# A minibinder for the PH domain of Rho guanine nucleotide exchange factor 4

The target is the pleckstrin homology (PH) domain of human Rho guanine nucleotide exchange factor 4. Its site consists of an exposed β-strand edge, a neighboring loop and a largely hydrophobic sheet face.

Target sequence: ELIYSGELTRVTQPQAKSQQRMFFLFDHQLIYCKKDLLRRDVLYYKGRLDMDGLEVVDLEDGKDRDLHVSIKNAFRLHRGATGDSHLLCTRKPEQKQRWLKAFARERE

The starting minibinder, 77 residues long: NRRRRGGRENDTINGKPAVTVTIITEVEDLKGRKRNVTRQRTMLKKERSSEALIAALADLALQVIAQVDAEQAAEAQ

A model of the two together, with the target as the first chain:
Amino acid sequence: ELIYSGELTRVTQPQAKSQQRMFFLFDHQLIYCKKDLLRRDVLYYKGRLDMDGLEVVDLEDGKDRDLHVSIKNAFRLHRGATGDSHLLCTRKPEQKQRWLKAFARERE
Amino acid sequence: NRRRRGGRENDTINGKPAVTVTIITEVEDLKGRKRNVTRQRTMLKKERSSEALIAALADLALQVIAQVDAEQAAEAQ
Repeated sequence: ELIYSGELTRVTQPQAKSQQRMFFLFDHQLIYCKKDLLRRDVLYYKGRLDMDGLEVVDLEDGKDRDLHVSIKNAFRLHRGATGDSHLLCTRKPEQKQRWLKAFARERE
Repeated sequence: NRRRRGGRENDTINGKPAVTVTIITEVEDLKGRKRNVTRQRTMLKKERSSEALIAALADLALQVIAQVDAEQAAEAQ
């Protein structure tokens, strides 16, 4: 049921603020939570994305002109029907590749 | 005498050390009142591997979402 989990940096739009979130990928949905500042075993649920109709877009490293920031190890989750977009990035490129593989498994 | 939830690792199960993992969300009703929806699970500290912790948190997150969805559906009636 759980396909993959890990931390991702969510970059808000349009302010380009970085938010560290714990993500849980299941069949058909992706859930993200915020870790409590002091208690390691406490999470705050922050949101859910329906994976049906959501496109995973691989991004090249570089400066994002819309956000005016450098983006590295990043991908977007884009919903074409609404235009909603979520910019996510990892610390290391191998982490990004593991996420992309996990999303490919959810799509199968 | 109220015990803190999720902040200490001194809980026990049958006398053995345990930890409580917690998922919280804040919900707001149609009148603007805010409250927390909380789900917790206690597990033996020695059985709290990274994989077991992740699985517990994932399951609790699904439970919180189900509760929030049910309450929002009921308020819409």

Binder T22 and I24 lie in a strand that pairs with the backbone of target D41, L43 and Y45. A binder helix lays L57, A58, L62 and I65 across the sheet face, around target F24, F26 and I31.

All structures and binding changes here come from computational prediction, with nothing measured in the lab. Each step makes one or more substitutions in the parent, meaning the best design so far. Residues belong to the binder unless marked as the target's; note that both chains have an R48.

## The strand and the loop before it

Step 1. Upon G7->Y, V19->N and V21->K, the complex is predicted to form less readily. Both strand valines only graze target D41, whereas N19 hydrogen-bonds to it and K21 forms a salt bridge with it. Loop position 7 has no lasting contact either way. The new interactions look favorable, so the contacts do not explain the loss.

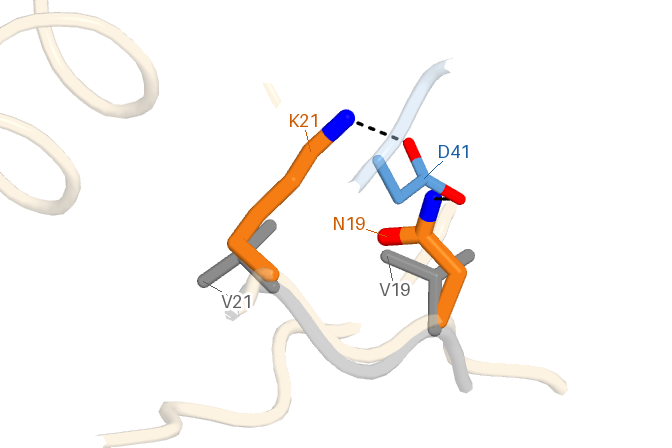
V21->K and V19->N beside target D41, with old side chains in gray, new ones in orange and target residues in blue. Only one of the repeated predictions is pictured each time, with dashes for its possible hydrogen bonds; the description keeps to bonds found in a majority of the models.

Step 2. By the model's reckoning, the G6->N variant binds about as well as the parent. Neither residue at this loop position engages the target steadily. A tie, like a loss, leaves the parent in place.

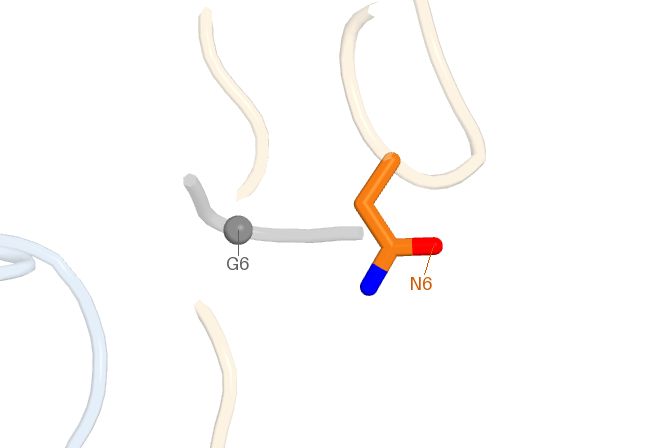
G6->N, with the old binder laid onto the new pose and no target residue near enough to draw.

## The paired strand and the helix face

Step 3. Here is my read on T22->I, I24->L and A58->V: probably a large loss in predicted affinity. In the parent, T22 and I24 pair with the target strand and rest on target V42 and Y44, while A58 in the helix sits against target L2, F24 and F26. The variant cannot be placed reliably, so there are no new contacts to interpret and no single substitution to blame.

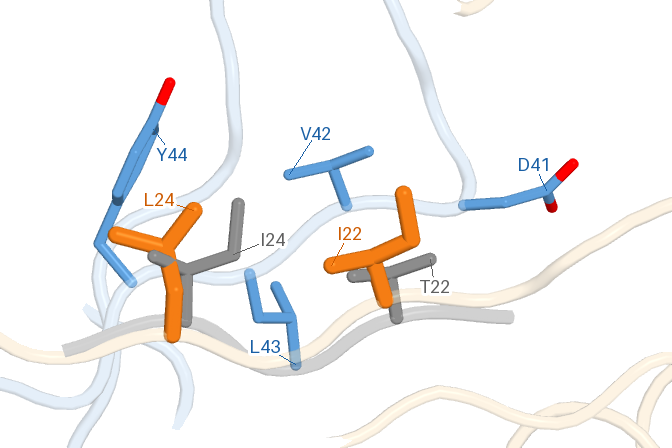
I24->L and T22->I with target D41, V42, L43 and Y44.

Step 4. Following L62->M, computed binding is essentially unaltered. Methionine lies against target F26 as leucine does, suggesting that this helix position accepts another hydrophobic side chain of similar size.

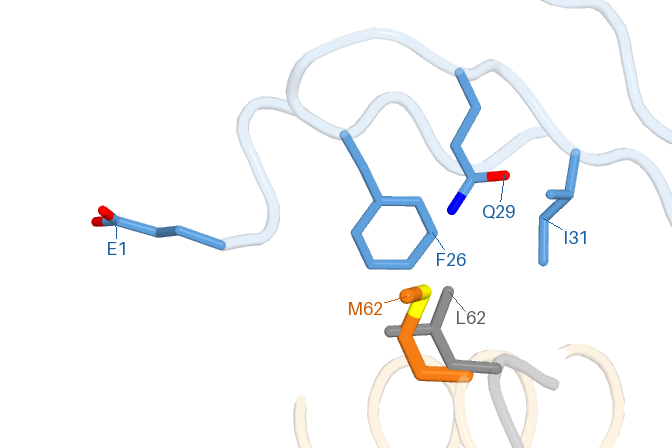
L62->M with target E1, F26, Q29 and I31.

Step 5. For the binder carrying G6->Q, I24->V and L62->S, modelled association is disfavored relative to the parent. Q6 finds no steady partner, and V24 keeps both the backbone pairing and the contact with target Y44. Small, polar S62, however, only brushes target E1 and F26. Lost helix packing is the likeliest cause, though this step does not isolate it.

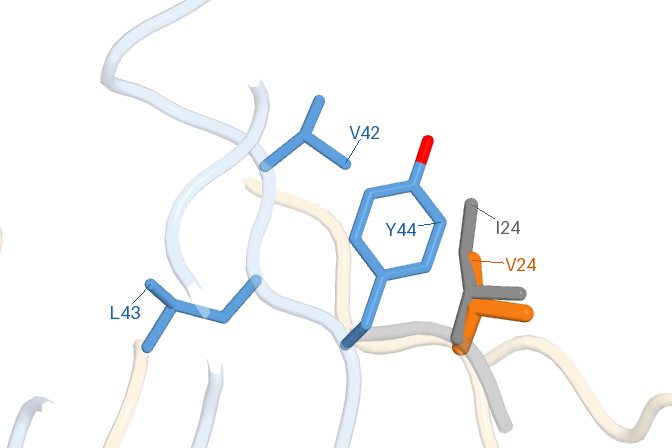
I24->V with target V42, L43 and Y44.

Step 6. One would expect the variant with V21->I, R48->A and I54->L to bind more weakly than the parent. Position 21 stays at the fringe of target D41, while A48, in a loop, gives up the salt bridge to that aspartate. In the helix, L54 settles on target M22, where I54 skims target L2, S5, M22 and F24. The lost charge pair may matter, but so may the altered packing.

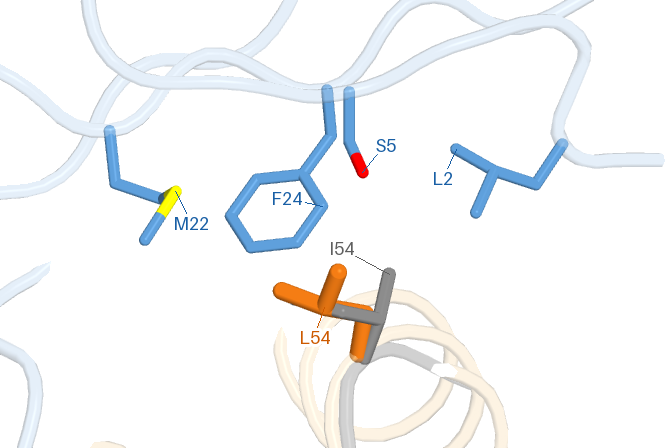
I54->L with target L2, S5, M22 and F24.

## The helix and the target's charged residues

Step 7. Upon I65->E, the modelled complex forms less readily. Glutamate gains a salt bridge to target R48 and still touches target Y45, but loses isoleucine's contact with target I31. The charge pair apparently cannot repay the cost of putting a carboxylate beside a hydrophobic surface.

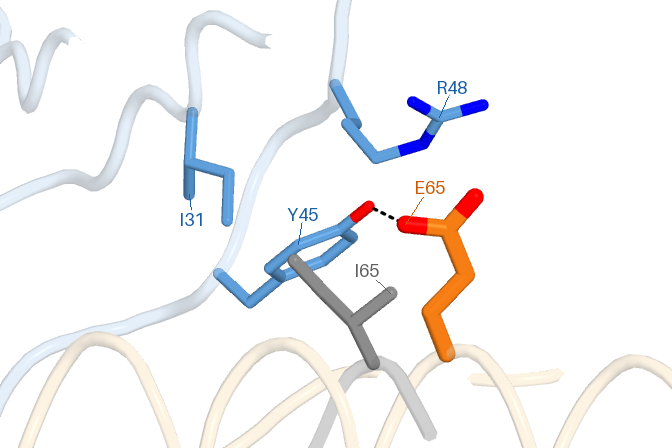
I65->E with target I31, Y45 and R48.

Step 8. By the model's reckoning, the L53->K variant is a stronger binder than the parent. Leucine hardly reaches target D41, whereas lysine lies against it and forms a salt bridge. Unlike E65, this charge sacrifices no established packing, which plausibly explains the difference. The K53 design becomes the parent.

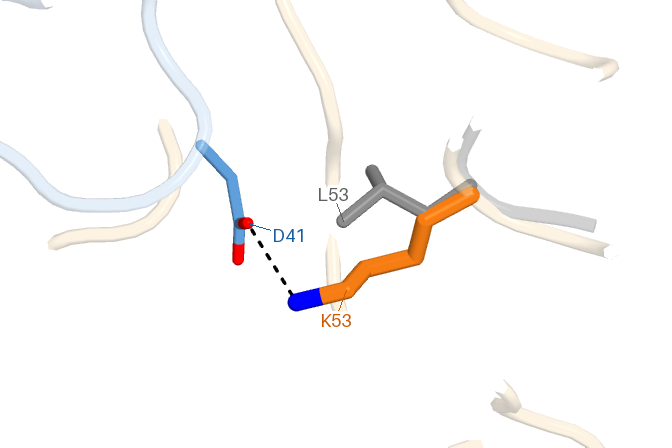
L53->K beside target D41.

## The sheet face and the strand alongside

Step 9. My read on T25->F, A58->Y and I65->S is a probable large drop in computed affinity. F25 in the strand keeps threonine's contact with target Y45. Y58 meets target F26 and I31 but leaves target L2 and F24, and S65 trades its hydrophobic packing for a glancing touch on target R48.

The whole binder shifts. I23 and L57 come off target L43, and K53 no longer rests on target D41. V19 and binder R48 now engage that aspartate, and I54 reaches target L2. Extra bulk at 58 and lost bulk at 65 may both contribute to the drop.

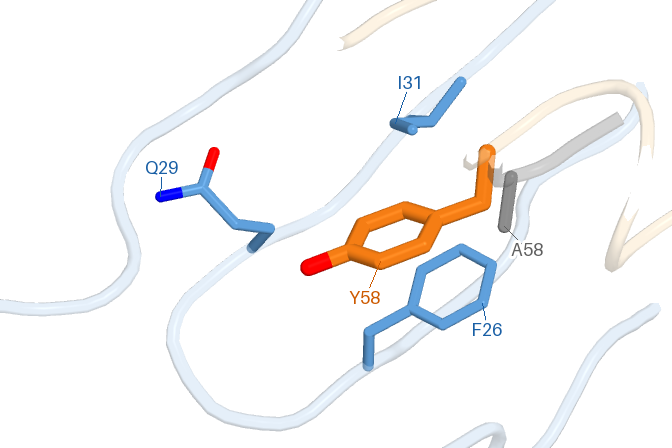
A58->Y with target F26, Q29 and I31, the old binder laid onto the new pose.

Step 10. Following L62->A, predicted binding is reduced. Alanine has no stable contact where leucine covers target F26. This isolates position 62 and fits the methionine and serine variants: the side chain seems to need enough hydrophobic length to reach the ring.

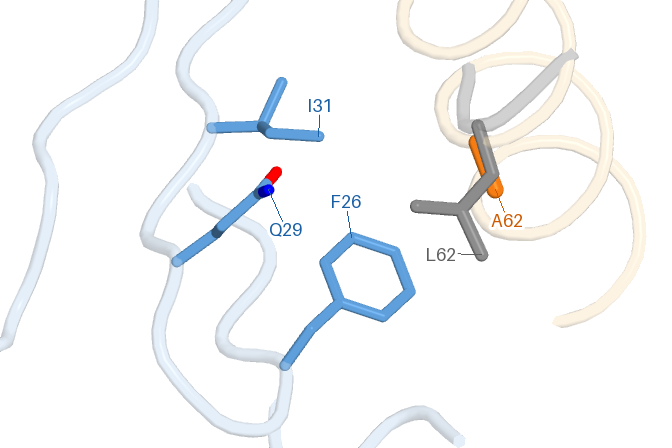
L62->A with target F26, Q29 and I31.

Step 11. For the binder carrying I23->F, association is predicted to be less favorable than for the parent. Phenylalanine retains this strand position's contact with target L43 and adds target C33 and Y45. The contacts alone do not account for the result; perhaps the rigid ring fits the space poorly.

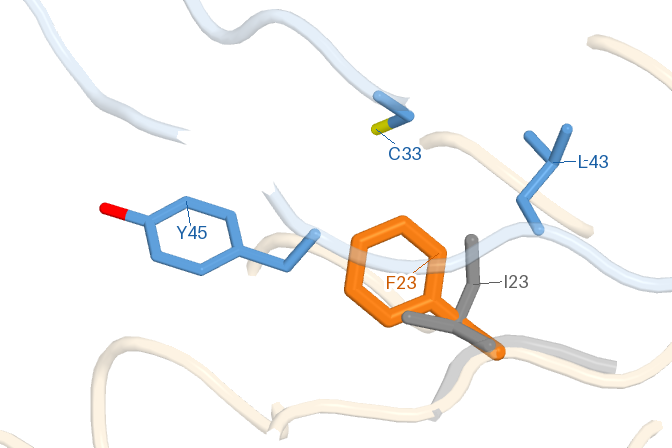
I23->F with target C33, L43 and Y45.

Step 12. One would expect the T20->K variant to bind about as tightly as the parent. Either strand residue only grazes target D41, and although binder R48 regains its salt bridge there, no net benefit appears. Simply placing a lysine near an acid seems insufficient.

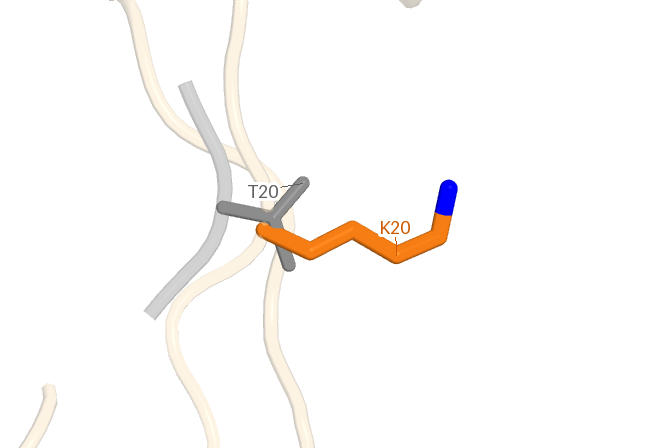
T20->K, with no target residue close enough to draw.

## The middle of the helix and the adjoining strand

Step 13. Upon A61->L, the complex is predicted to form more readily. Alanine touches only target I31, while leucine extends from the helix to target F24, C33 and Y45 as well. It probably fills hydrophobic space that a methyl group leaves open. L61 joins K53 in the parent.

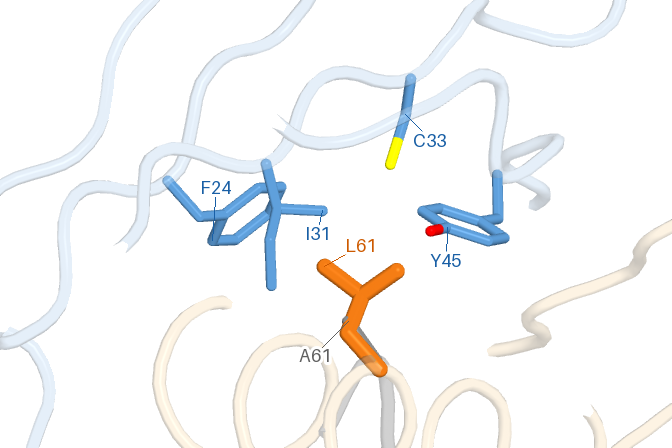
A61->L with target F24, I31, C33 and Y45.

Step 14. The model rates the variant with R8->G, A58->Y and L61->I a weaker binder than the parent. Loop position 8 has no steady contact before or after. Y58 again exchanges target L2 and F24 for target I31, and I61 keeps target I31 and Y45 but loses target F24 and C33.

Elsewhere, L62 leaves target F26, and K53 loses both its packing on target D41 and its proximity to the like-charged target R40. New contacts link T25 to the backbone of target Y45, binder R48 to target D41, and I54 to target L2. Y58 is a suspect, being shared with step 9, but it is never tested alone.

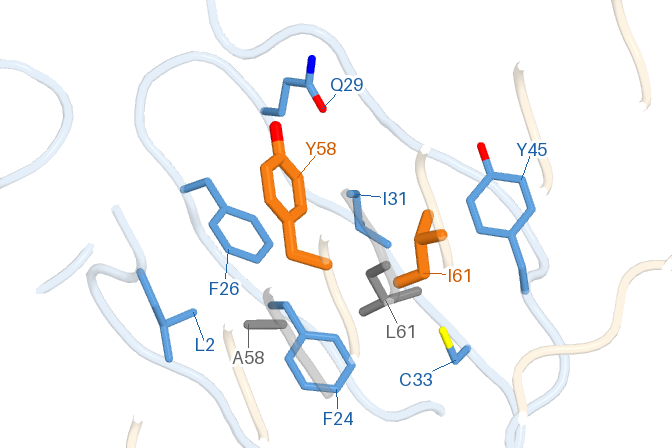
L61->I and A58->Y with target L2, F24, F26, Q29, I31, C33 and Y45.

Step 15. Here is my read on T20->K, I23->G and D69->M: probably a steep fall in modelled affinity. In the parent, I23 rests on target L43 and D69 in the helix pairs with target R48; the variant yields no trustworthy structure of the complex. K20 is neutral in step 12, which points toward the other substitutions. Glycine removes a side chain and tends to destabilize strands, but its effect cannot be separated from that of losing D69.

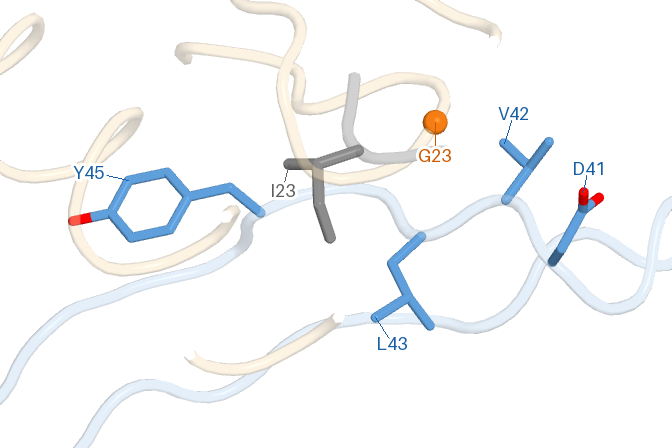
I23->G with target D41, V42, L43 and Y45.

Step 16. Following L61->V, predicted binding is about the same. Valine keeps target I31 and Y45 and exchanges target F24 and C33 for target F26, while T25 gains a hydrogen bond to the backbone of target Y45. Leucine's exact contacts thus appear dispensable, which adds to the suspicion of Y58 in step 14. The parent keeps L61.

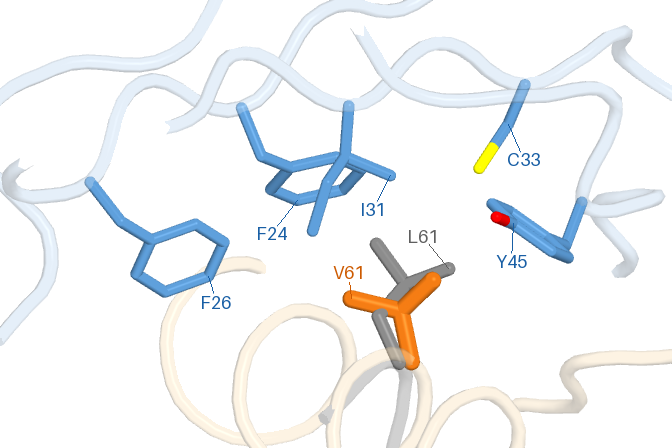
L61->V with target F24, F26, I31, C33 and Y45.

## The strand beside the target's tyrosines

Step 17. For the binder carrying G6->N, T25->R and R48->A, computed association is favored over the parent. R25 lies on target Y45, as threonine does. Positions 6 and 48 have no persistent contact before or after, so here, unlike in step 6, removing binder R48 costs no bridge to target D41. D69 does lose its bridge to target R48.

Arginine can stack on aromatic rings, and N6 alone is neutral in step 2, but the contacts do not reveal the source of the gain. All three substitutions are carried forward.

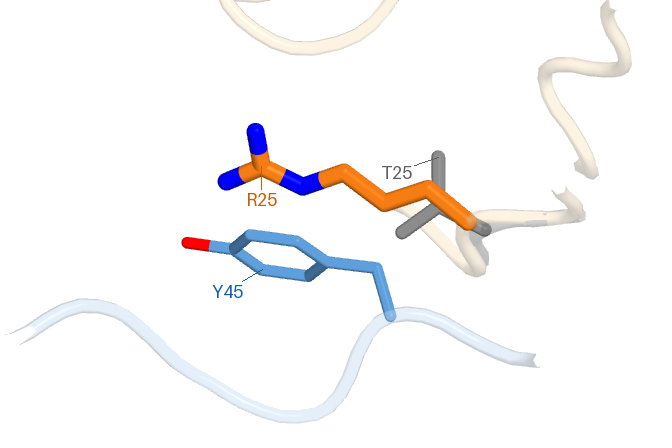
T25->R beside target Y45.

Step 18. One would expect the I24->F variant to bind roughly as tightly as the parent. Both residues rest on target V42 and Y44 and keep the backbone hydrogen bonds to target L43 and Y45. The larger ring seems to add little, and I24 stays.

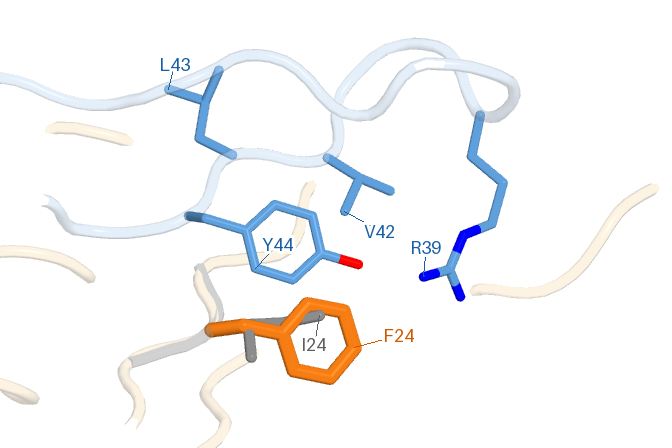
I24->F with target R39, V42, L43 and Y44.

## The whole interface

The best design is the step 17 variant, carrying G6->N, T25->R, R48->A, L53->K and A61->L. It is predicted to bind far better than the start, and its interface is modelled with confidence.

Its sequence: NRRRRNGRENDTINGKPAVTVTIIREVEDLKGRKRNVTRQRTMLKKEASSEAKIAALADLLLQVIAQVDAEQAAEAQ

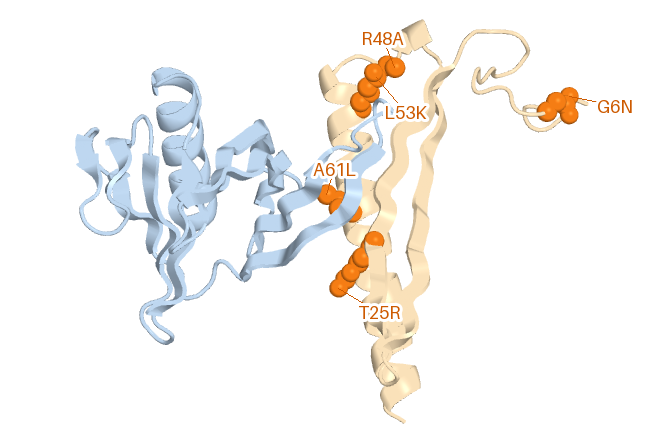
The final complex, with the target in pale blue, the binder in pale orange and side chains that differ from the start as orange spheres.

The predictions favor a binder strand that pairs with the target's edge through positions 22 and 24. Position 24 accepts isoleucine or phenylalanine, whereas position 23 prefers isoleucine to phenylalanine against target L43. Arginine at 25 is compatible with target Y45, though its own contribution is untested.

On the helix, they favor lysine at 53 to pair with target D41, and hydrophobic cover for the sheet face: I54 and L57 as in the start, a small alanine at 58, leucine or valine at 61, leucine or methionine at 62, and isoleucine at 65. They argue against a short side chain at 62 or glutamate at 65. On the weaker evidence of combined substitutions, they also discourage extra bulk at 58, serine at 65 and glycine at 23.